Biochemist: The target is a thiol-disulfide oxidoreductase from Pseudomonadota.

Target sequence: MIKVFYDGKCGICSKEINHYKKIAAKDIFAWIDITEVDGSVLNNENLDKIECLRMLHVKDIDNNLYKGIDAFILIWKQLPKWKILARLVNLPVIYSIFKILYNLFAKYRFKQIKYCNTDE

Starting nanobody, numbered sequentially rather than by an antibody scheme: QVQLVESGGGLVRTGGSLRLSCAASGSFFGATRWKWYRQAPGLQREWIATIRPYGSNKYASSVEGRFTGSRENEETVYLYLNNLEPEDTAVYYCEVWILVTDETYWGQGTQVTVSS

Co-folded model of the target and the binder:
């Protein structure tokens, strides 16, 4: 199964992932909310929780790690109708735009999480 | 459309070292996964290393600790062969897989010969 390590407490991120859960074929993905699992689960995967909060982490069936926009591309290739979006990123300009936009979103979102955690 | 060329092979004595390189020519982008294989005469092709898009590299048990893979840039990877033994004599191949296009390319191979 493809393992998706996502932030379940991120409002925008969790809504996106919940949509994917609804449309994904059965038994393709293992959805792992990194905010709900024990720290040993991430350690056993050789993953750092802070890095998983920074951006999406996905492992394919061969246990190869993908991060950020590359992780989304791997998910999209497995989803009905989202395959069209995965095909559009075959264009270098579109891939670069999505990469830049996601990285900016992830940076802004991570600053929001960091401040909230500090206040707690 | 993408062509891979391996280089750096040659004749080396037992205990010697070599650096193999695999260079891609052509247009590609995004995340890539590279693999090194070798094929000794009369044997099946053997996987020896994977250079992952993210995270640490993976090695076959037969070469772990002696061989090291590295990524120089988006178009070139290396395989450092250390403490070579005659059993390491083979043609060494590289493979690249490109996430965005889901395409796989192979090189022609480079001969490594380890003399006693």
């Amino acid at each position: 199964m493809i393992k998706v390590f996502y932030d379940g407490k991120c409002g925008i991120c969790s809504k996106e992932i919940n949509h994917y859960k609804k449309i994904a074929a059965k038994d393709i993905f293992a959805w792992i909310d990194i905010t709900e699992v024990d720290g040993s689960v991430l350690n056993n995967e050789n993953l750092d929780k802070i890095e998983c909060l920074r951006m999406l982490h996905v492992k394919d069936i061969d246990n190869n790690l993908y991060k950020g926009i590359d992780a989304f591309i791997l998910i999209w290739k497995q989803l009905p109708k989202w395959k069209i979006l995965a095909r559009l990123v075959n264009l270098p300009v579109i891939y670069s735009i999505f990469k830049i936009l996601y990285n900016l979103f992830a940076k802004y979102r991570f600053k929001q999480i960091k401040y909230c955690n500090t206040d707690e | 459309q993408v062509q891979l060329v391996e280089s750096g092979g040659g004749l080396v004595r037992t205990g010697g070292s070599l650096r193999l390189s695999c260079a891609a020519s052509g247009s590609f982008f995004g995340a890539t996964r590279w693999k090194w294989y070798r094929q000794a005469p009369g044997l099946q092709r053997e996987w020896i290393a994977t250079i992952r898009p993210y995270g640490s590299n993976k090695y076959a048990s037969s070469v772990e600790g002696r061989f090291t893979g590295s990524r120089e840039n988006e178009e070139t990877v290396y395989l450092y062969l250390n403490n070579l033994e005659p059993e390491d004599t083979a043609v060494y191949y590289c493979e690249v897989w490109i996430l965005v296009t889901d395409e796989t390319y192979w090189g022609q191979g480079t001969q490594v010969t380890v003399s006693s």

Structural biologist: All structures and outcomes here are computed predictions, and real binding may differ.

Biochemist: What does Y54W, in the binder's CDR2, do in the first trial?

Structural biologist: It is strongly disfavored by the calculation. Tyr54 lies against the target's strand residues Leu65, Tyr66 and Lys67, and hydrogen-bonds to Asp70 in a helix. Tryptophan keeps Leu65 and Lys67 but loses Tyr66 and the bond, suggesting that its larger ring fits poorly.

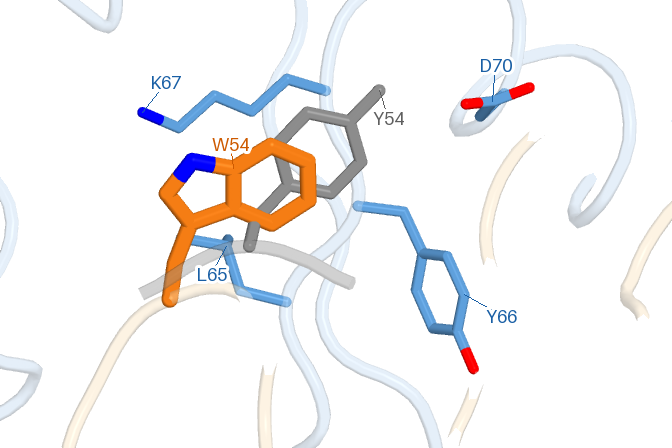
Y54W beside Leu65, Tyr66, Lys67 and Asp70, with the old side chain gray, the new one orange and target residues blue. The close-ups each come from a single predicted structure, whose polar contacts are dashed; some don't hold up in repeat predictions, and the text doesn't count them.

Biochemist: What about F29S in CDR1 with D102W in CDR3?

Structural biologist: The calculation favors the pair, which becomes the working design. Ser29 keeps only target Tyr95 from phenylalanine's contacts with Asn90, Leu91, Pro92 and Tyr95. Asp102 only grazed target Lys77, whereas Trp102 rests against it and Leu74. Covering those greasy carbon chains may outweigh the loss at 29, though neither change is tested alone.

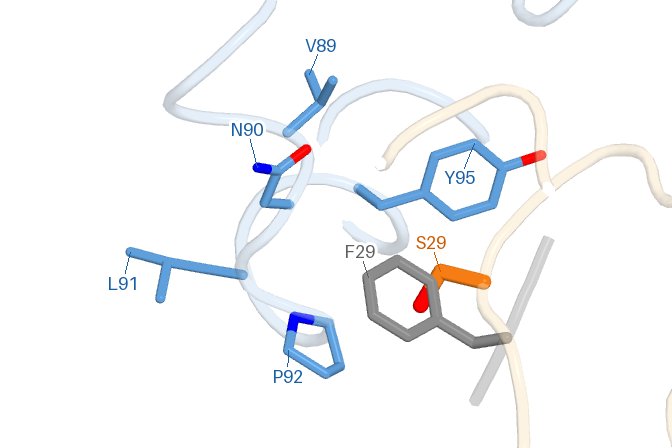
F29S near target Asn90, Leu91, Pro92 and Tyr95.

Biochemist: And A31Y in CDR1 with G55E in CDR2?

Structural biologist: This combination is favored, and the working design takes both. Tyr31 touches target Tyr66 and Asp70 as alanine did, though a backbone hydrogen bond to Asp70 goes. Gly55 had no lasting contact, while Glu55 meets target Asn64 and Leu65 and hydrogen-bonds to the Leu65 backbone. Binder Arg33 and Arg52 gain hydrogen bonds to Tyr66 and Asn64, respectively. Better engagement of the strand plausibly explains the gain.

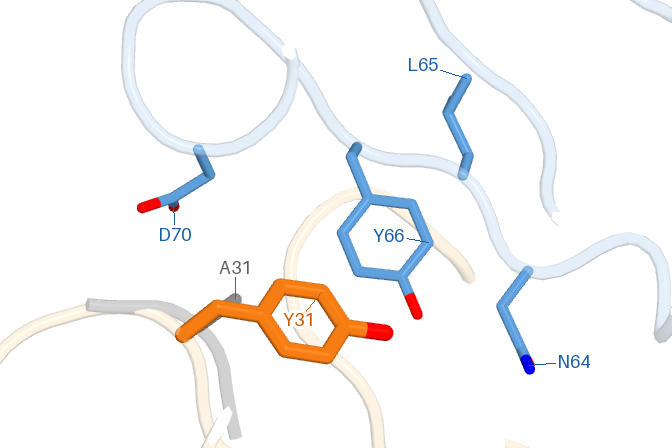
A31Y near target Asn64, Leu65, Tyr66 and Asp70.

Biochemist: How does Y54R fare?

Structural biologist: The calculation disfavors it heavily. Of tyrosine's partners on the target, arginine retains only Lys67, bringing positive charges together. Repulsion and lost packing probably both hurt.

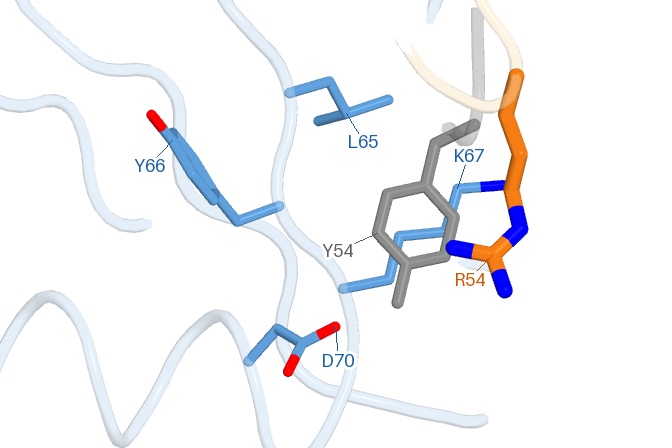
Y54R beside target Leu65, Tyr66, Lys67 and Asp70.

Biochemist: Suppose Y54K comes with G30L in CDR1?

Structural biologist: That is strongly disfavored. Gly30 normally just brushes target Asp70 and Tyr95, but this variant has no reliable placement, so its contacts are unknown. Lysine could face the same repulsion from Lys67 as arginine.

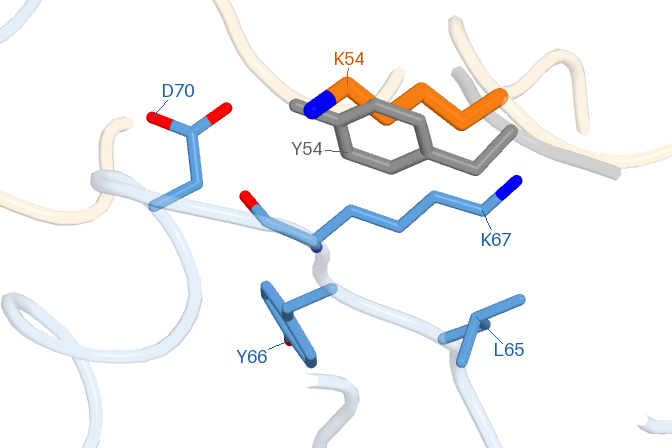
Y54K overlaid on the earlier pose, near target Tyr66, Lys67 and Asp70.

Biochemist: What happens with G30N and Y54V?

Structural biologist: They are disfavored by a wide margin, and the model cannot settle on a complex. Valine may be too short to cover the strand as tyrosine does, but asparagine's share is unknown.

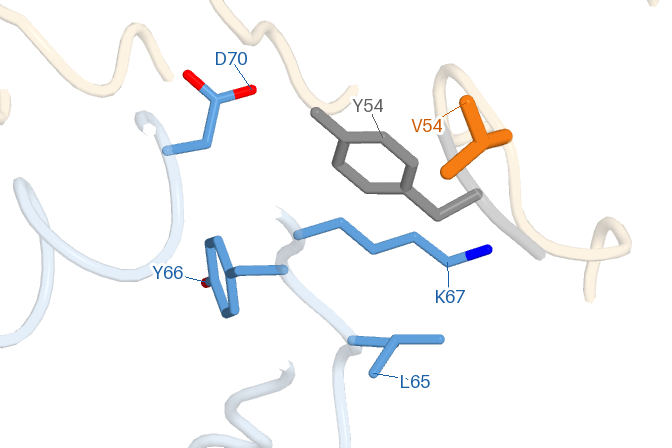
Y54V overlaid on the earlier pose, near target Leu65, Tyr66 and Lys67.

Biochemist: And G30I with T101N in CDR3?

Structural biologist: The calculation disfavors them. Ile30 gains packing against target Tyr95, while Asn101, like threonine, hardly reaches Lys77 and Asn90. Binder Phe28 picks up target Pro92, and binder Val100 loses Val89. These exchanges don't clearly explain the decline.

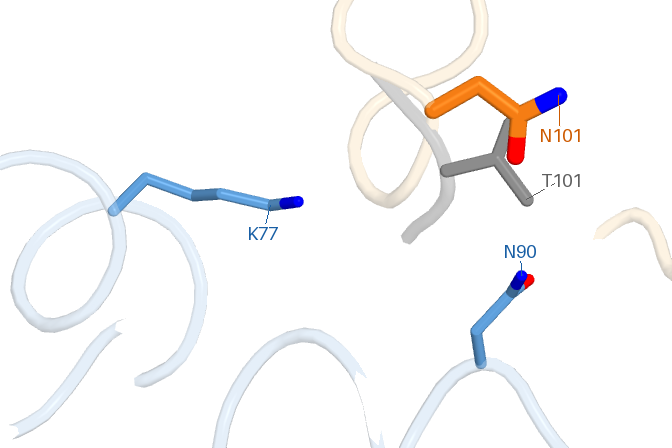
T101N near target Lys77 and Asn90.

Biochemist: What do L99A and V100Y do to CDR3?

Structural biologist: Together they are sharply disfavored. Leu99 nestles against target Tyr66, Asp70, Ile73 and Leu74, but alanine reaches only Tyr66. Tyr100 keeps valine's backbone hydrogen bond to target Lys77 and its Asn90 contact, while trading Val89 and Tyr95 for Ile73 and Lys77. Binder Arg33 also loses its salt bridge to Asp60. Poorer hydrophobic filling is a likely cause, though either change could contribute.

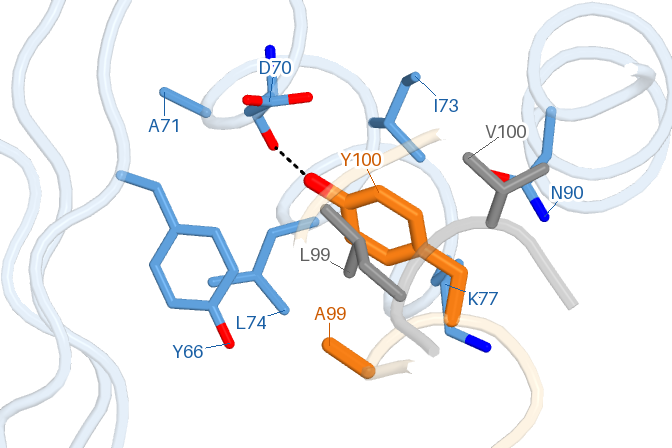
L99A and V100Y near target Tyr66, Ile73, Leu74 and Lys77.

Biochemist: How about Y54K with L99G?

Structural biologist: The calculation strongly disfavors that pairing and finds no dependable pose. Glycine removes the side chain that lay against the target's helix, and lysine brings charge toward Lys67, so both sites may suffer.

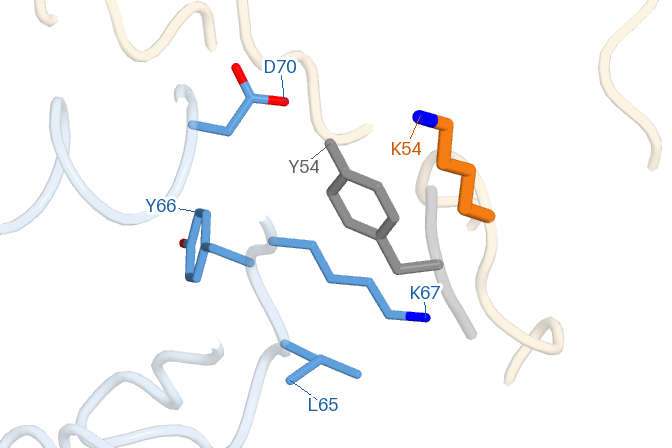
Y54K overlaid on the earlier pose, near target Leu65, Tyr66 and Lys67.

Biochemist: And Y54N with L99Y?

Structural biologist: These are heavily disfavored too. The binder adopts a different pose, with Asn54 hydrogen-bonding to target Asp38, and Tyr99 touching Val41 and bonding to Asn44 and Glu45. The new polar contacts apparently cannot replace the original fit.

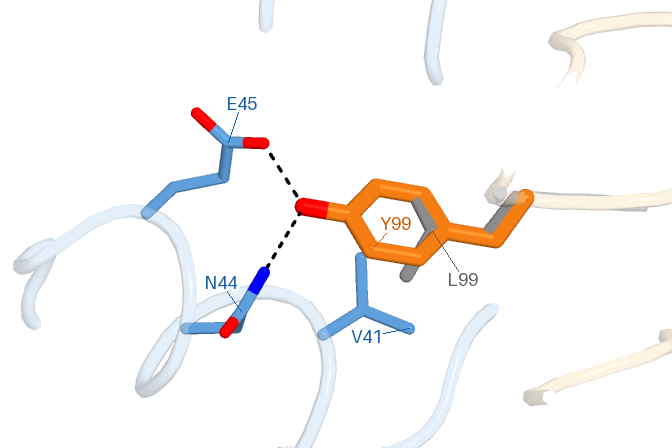
L99Y near target Val41, Asn44 and Glu45, with the old binder overlaid on the new pose.

Biochemist: What comes of P53L and E55K in CDR2?

Structural biologist: The result is strongly disfavored by the calculation. Pro53 skimmed target Leu65, and leucine makes no persistent contact. Lys55 still touches target Asn64 and Leu65, but its hydrogen bond moves from the Leu65 backbone to that of Asn63, and it approaches Lys59. Charge repulsion could be responsible, as could losing proline's restraint on the loop.

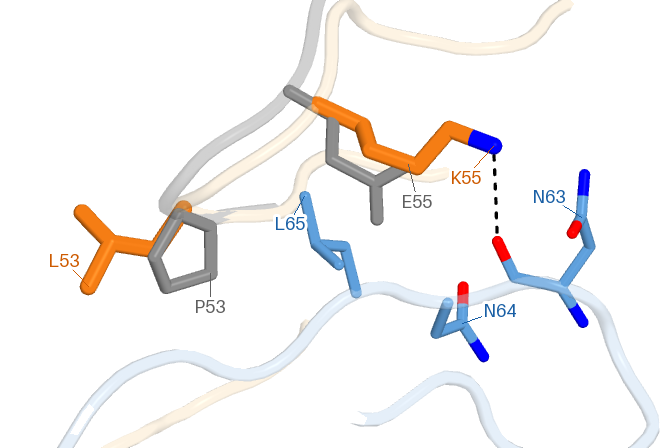
P53L and E55K near target Asn63, Asn64 and Leu65.

Biochemist: What about Y54L with T101A?

Structural biologist: The calculation is about indifferent, so the working design stands. Leu54 preserves the packing on target Leu65, Tyr66 and Lys67 without bonding to Asp70. Ala101 remains as peripheral to Lys77 and Asn90 as threonine. This suggests that a snug fit at 54 matters more than the hydrogen bond.

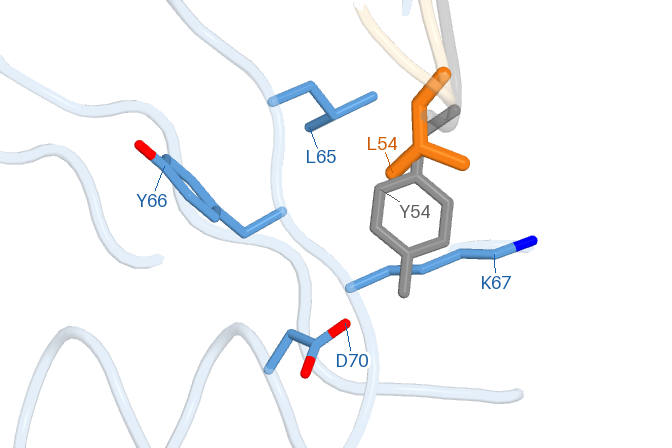
Y54L beside target Leu65, Tyr66, Lys67 and Asp70.

Biochemist: And S29E with Y31T in CDR1?

Structural biologist: That trial is disfavored. Ser29 in the working design touches target Pro92 and Tyr95, while glutamate keeps only Pro92. Thr31 gains a hydrogen bond to target Asp70 but gives up Tyr66, and binder Arg33 and Arg52 lose contacts with Asn64. The added bond seemingly fails to repay those losses.

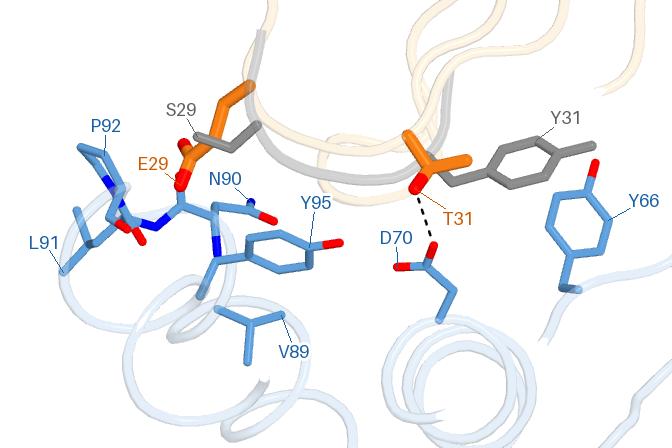
S29E and Y31T near target Tyr66, Asp70, Pro92 and Tyr95.

Biochemist: How does G30L combine with Y54W?

Structural biologist: The calculation disfavors it strongly, and no trustworthy complex emerges. Trp54 already lost target Tyr66 and Asp70 in an earlier design, so this says little about Leu30.

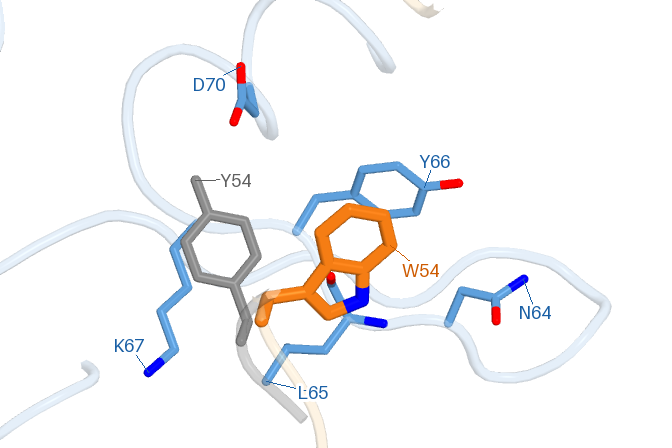
Y54W overlaid on the earlier pose, near target Tyr66, Lys67 and Asp70.

Biochemist: What of G30R with V100T?

Structural biologist: They are neither favored nor disfavored, and aren't kept. Arg30 packs against target Tyr95, which glycine scarcely reached. Thr100, shaped much like valine, retains Val89, Tyr95 and the backbone bond to Lys77, but loses Asn90. Both may be tolerated, or their effects may cancel.

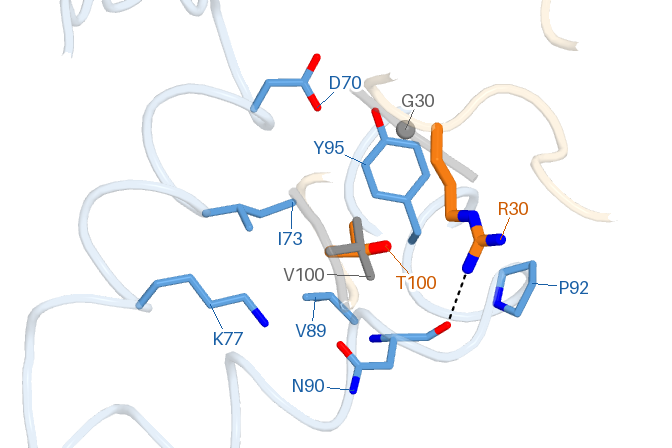
G30R and V100T near target Lys77, Val89, Asn90 and Tyr95.

Biochemist: What does T101L do alone?

Structural biologist: It is favored by the calculation and joins the working design. Threonine only grazed target Lys77 and Asn90, whereas leucine settles against Asn90. Its longer nonpolar side chain probably closes a gap that alanine and asparagine left open.

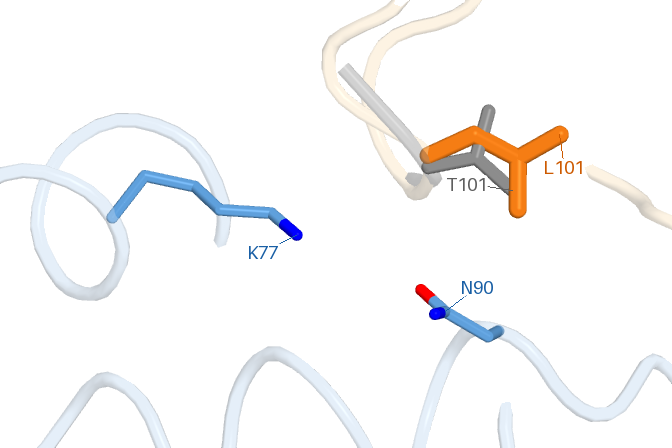
T101L near target Lys77 and Asn90.

Biochemist: And Y54M with L99W?

Structural biologist: The pair is greatly disfavored, leaving the binder's position uncertain. Both replacements are hydrophobic, so shape may be the problem: tryptophan could crowd target Ile73 and Leu74, or flexible methionine could sit poorly on the strand.

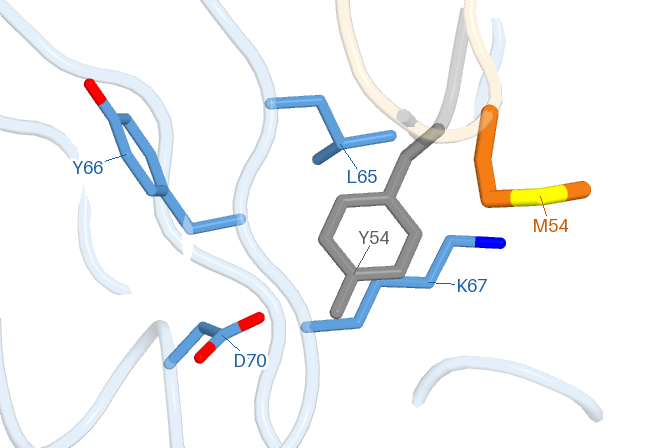
Y54M overlaid on the earlier pose, near target Leu65, Tyr66 and Lys67.

Biochemist: How do V100N and L101W fare?

Structural biologist: The calculation shows no real preference, so the working design is unchanged. Asn100 keeps target Val89, Tyr95 and the backbone bond to Lys77 but drops Asn90, which Trp101 covers as leucine did. Binder Ser29 loses Pro92 and Tyr95, suggesting those contacts are dispensable.

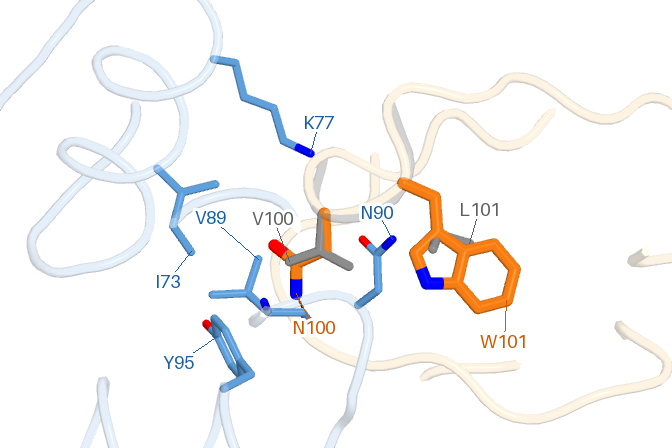
V100N and L101W near target Lys77, Val89, Asn90 and Tyr95.

Biochemist: What about Y31R with Y54I?

Structural biologist: They are strongly disfavored by the calculation. Arg31 keeps target Tyr66 and Asp70 and adds a salt bridge to Asp70. Ile54 retains the strand packing without the Asp70 bond, as leucine did. However, binder Arg33 and Arg52 lose their hydrogen bonds to Tyr66 and Asn64. That disruption may outweigh the salt bridge, but neither change can be singled out.

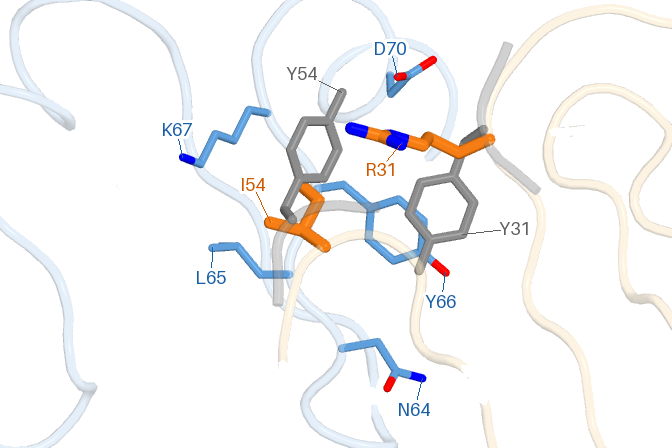
Y31R and Y54I near target Asn64, Tyr66, Lys67 and Asp70.

Biochemist: Which design is best overall?

Structural biologist: The one carrying F29S, A31Y, G55E, T101L and D102W. The calculation strongly favors it over the start and is confident of its interface.

Its sequence: QVQLVESGGGLVRTGGSLRLSCAASGSFSGYTRWKWYRQAPGLQREWIATIRPYESNKYASSVEGRFTGSRENEETVYLYLNNLEPEDTAVYYCEVWILVLWETYWGQGTQVTVSS

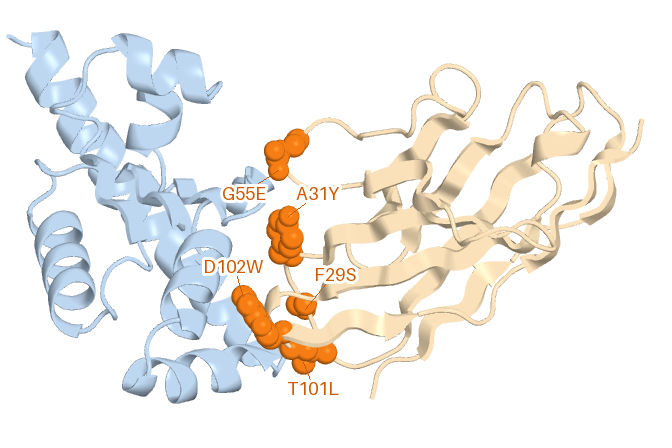
The final complex, with the target pale blue, the binder pale orange and changed side chains as orange spheres.

Biochemist: So what does this target want from a binder?

Structural biologist: Along the target's strand, the predictions favor Tyr54 over Leu65, Tyr66 and Lys67, with leucine apparently tolerated. They also favor the Tyr31 and Glu55 pairing, with binder Arg33 and Arg52 supplying polar contacts and Trp97 resting on Tyr66.

On the helices, they favor nonpolar CDR3 side chains: Leu99 against target Ile73 and Leu74, Leu101 against Asn90, and Trp102, introduced alongside Ser29, over Leu74 and Lys77. Position 100 seems to accept modestly sized residues that keep the backbone bond to Lys77 and touch Val89 and Tyr95.

The predictions argue against tryptophan or positive charge at 54 and, from paired changes only, against lysine at 55 or shrinking or enlarging Leu99. An added hydrogen bond or salt bridge does not seem worth disturbing the existing fit.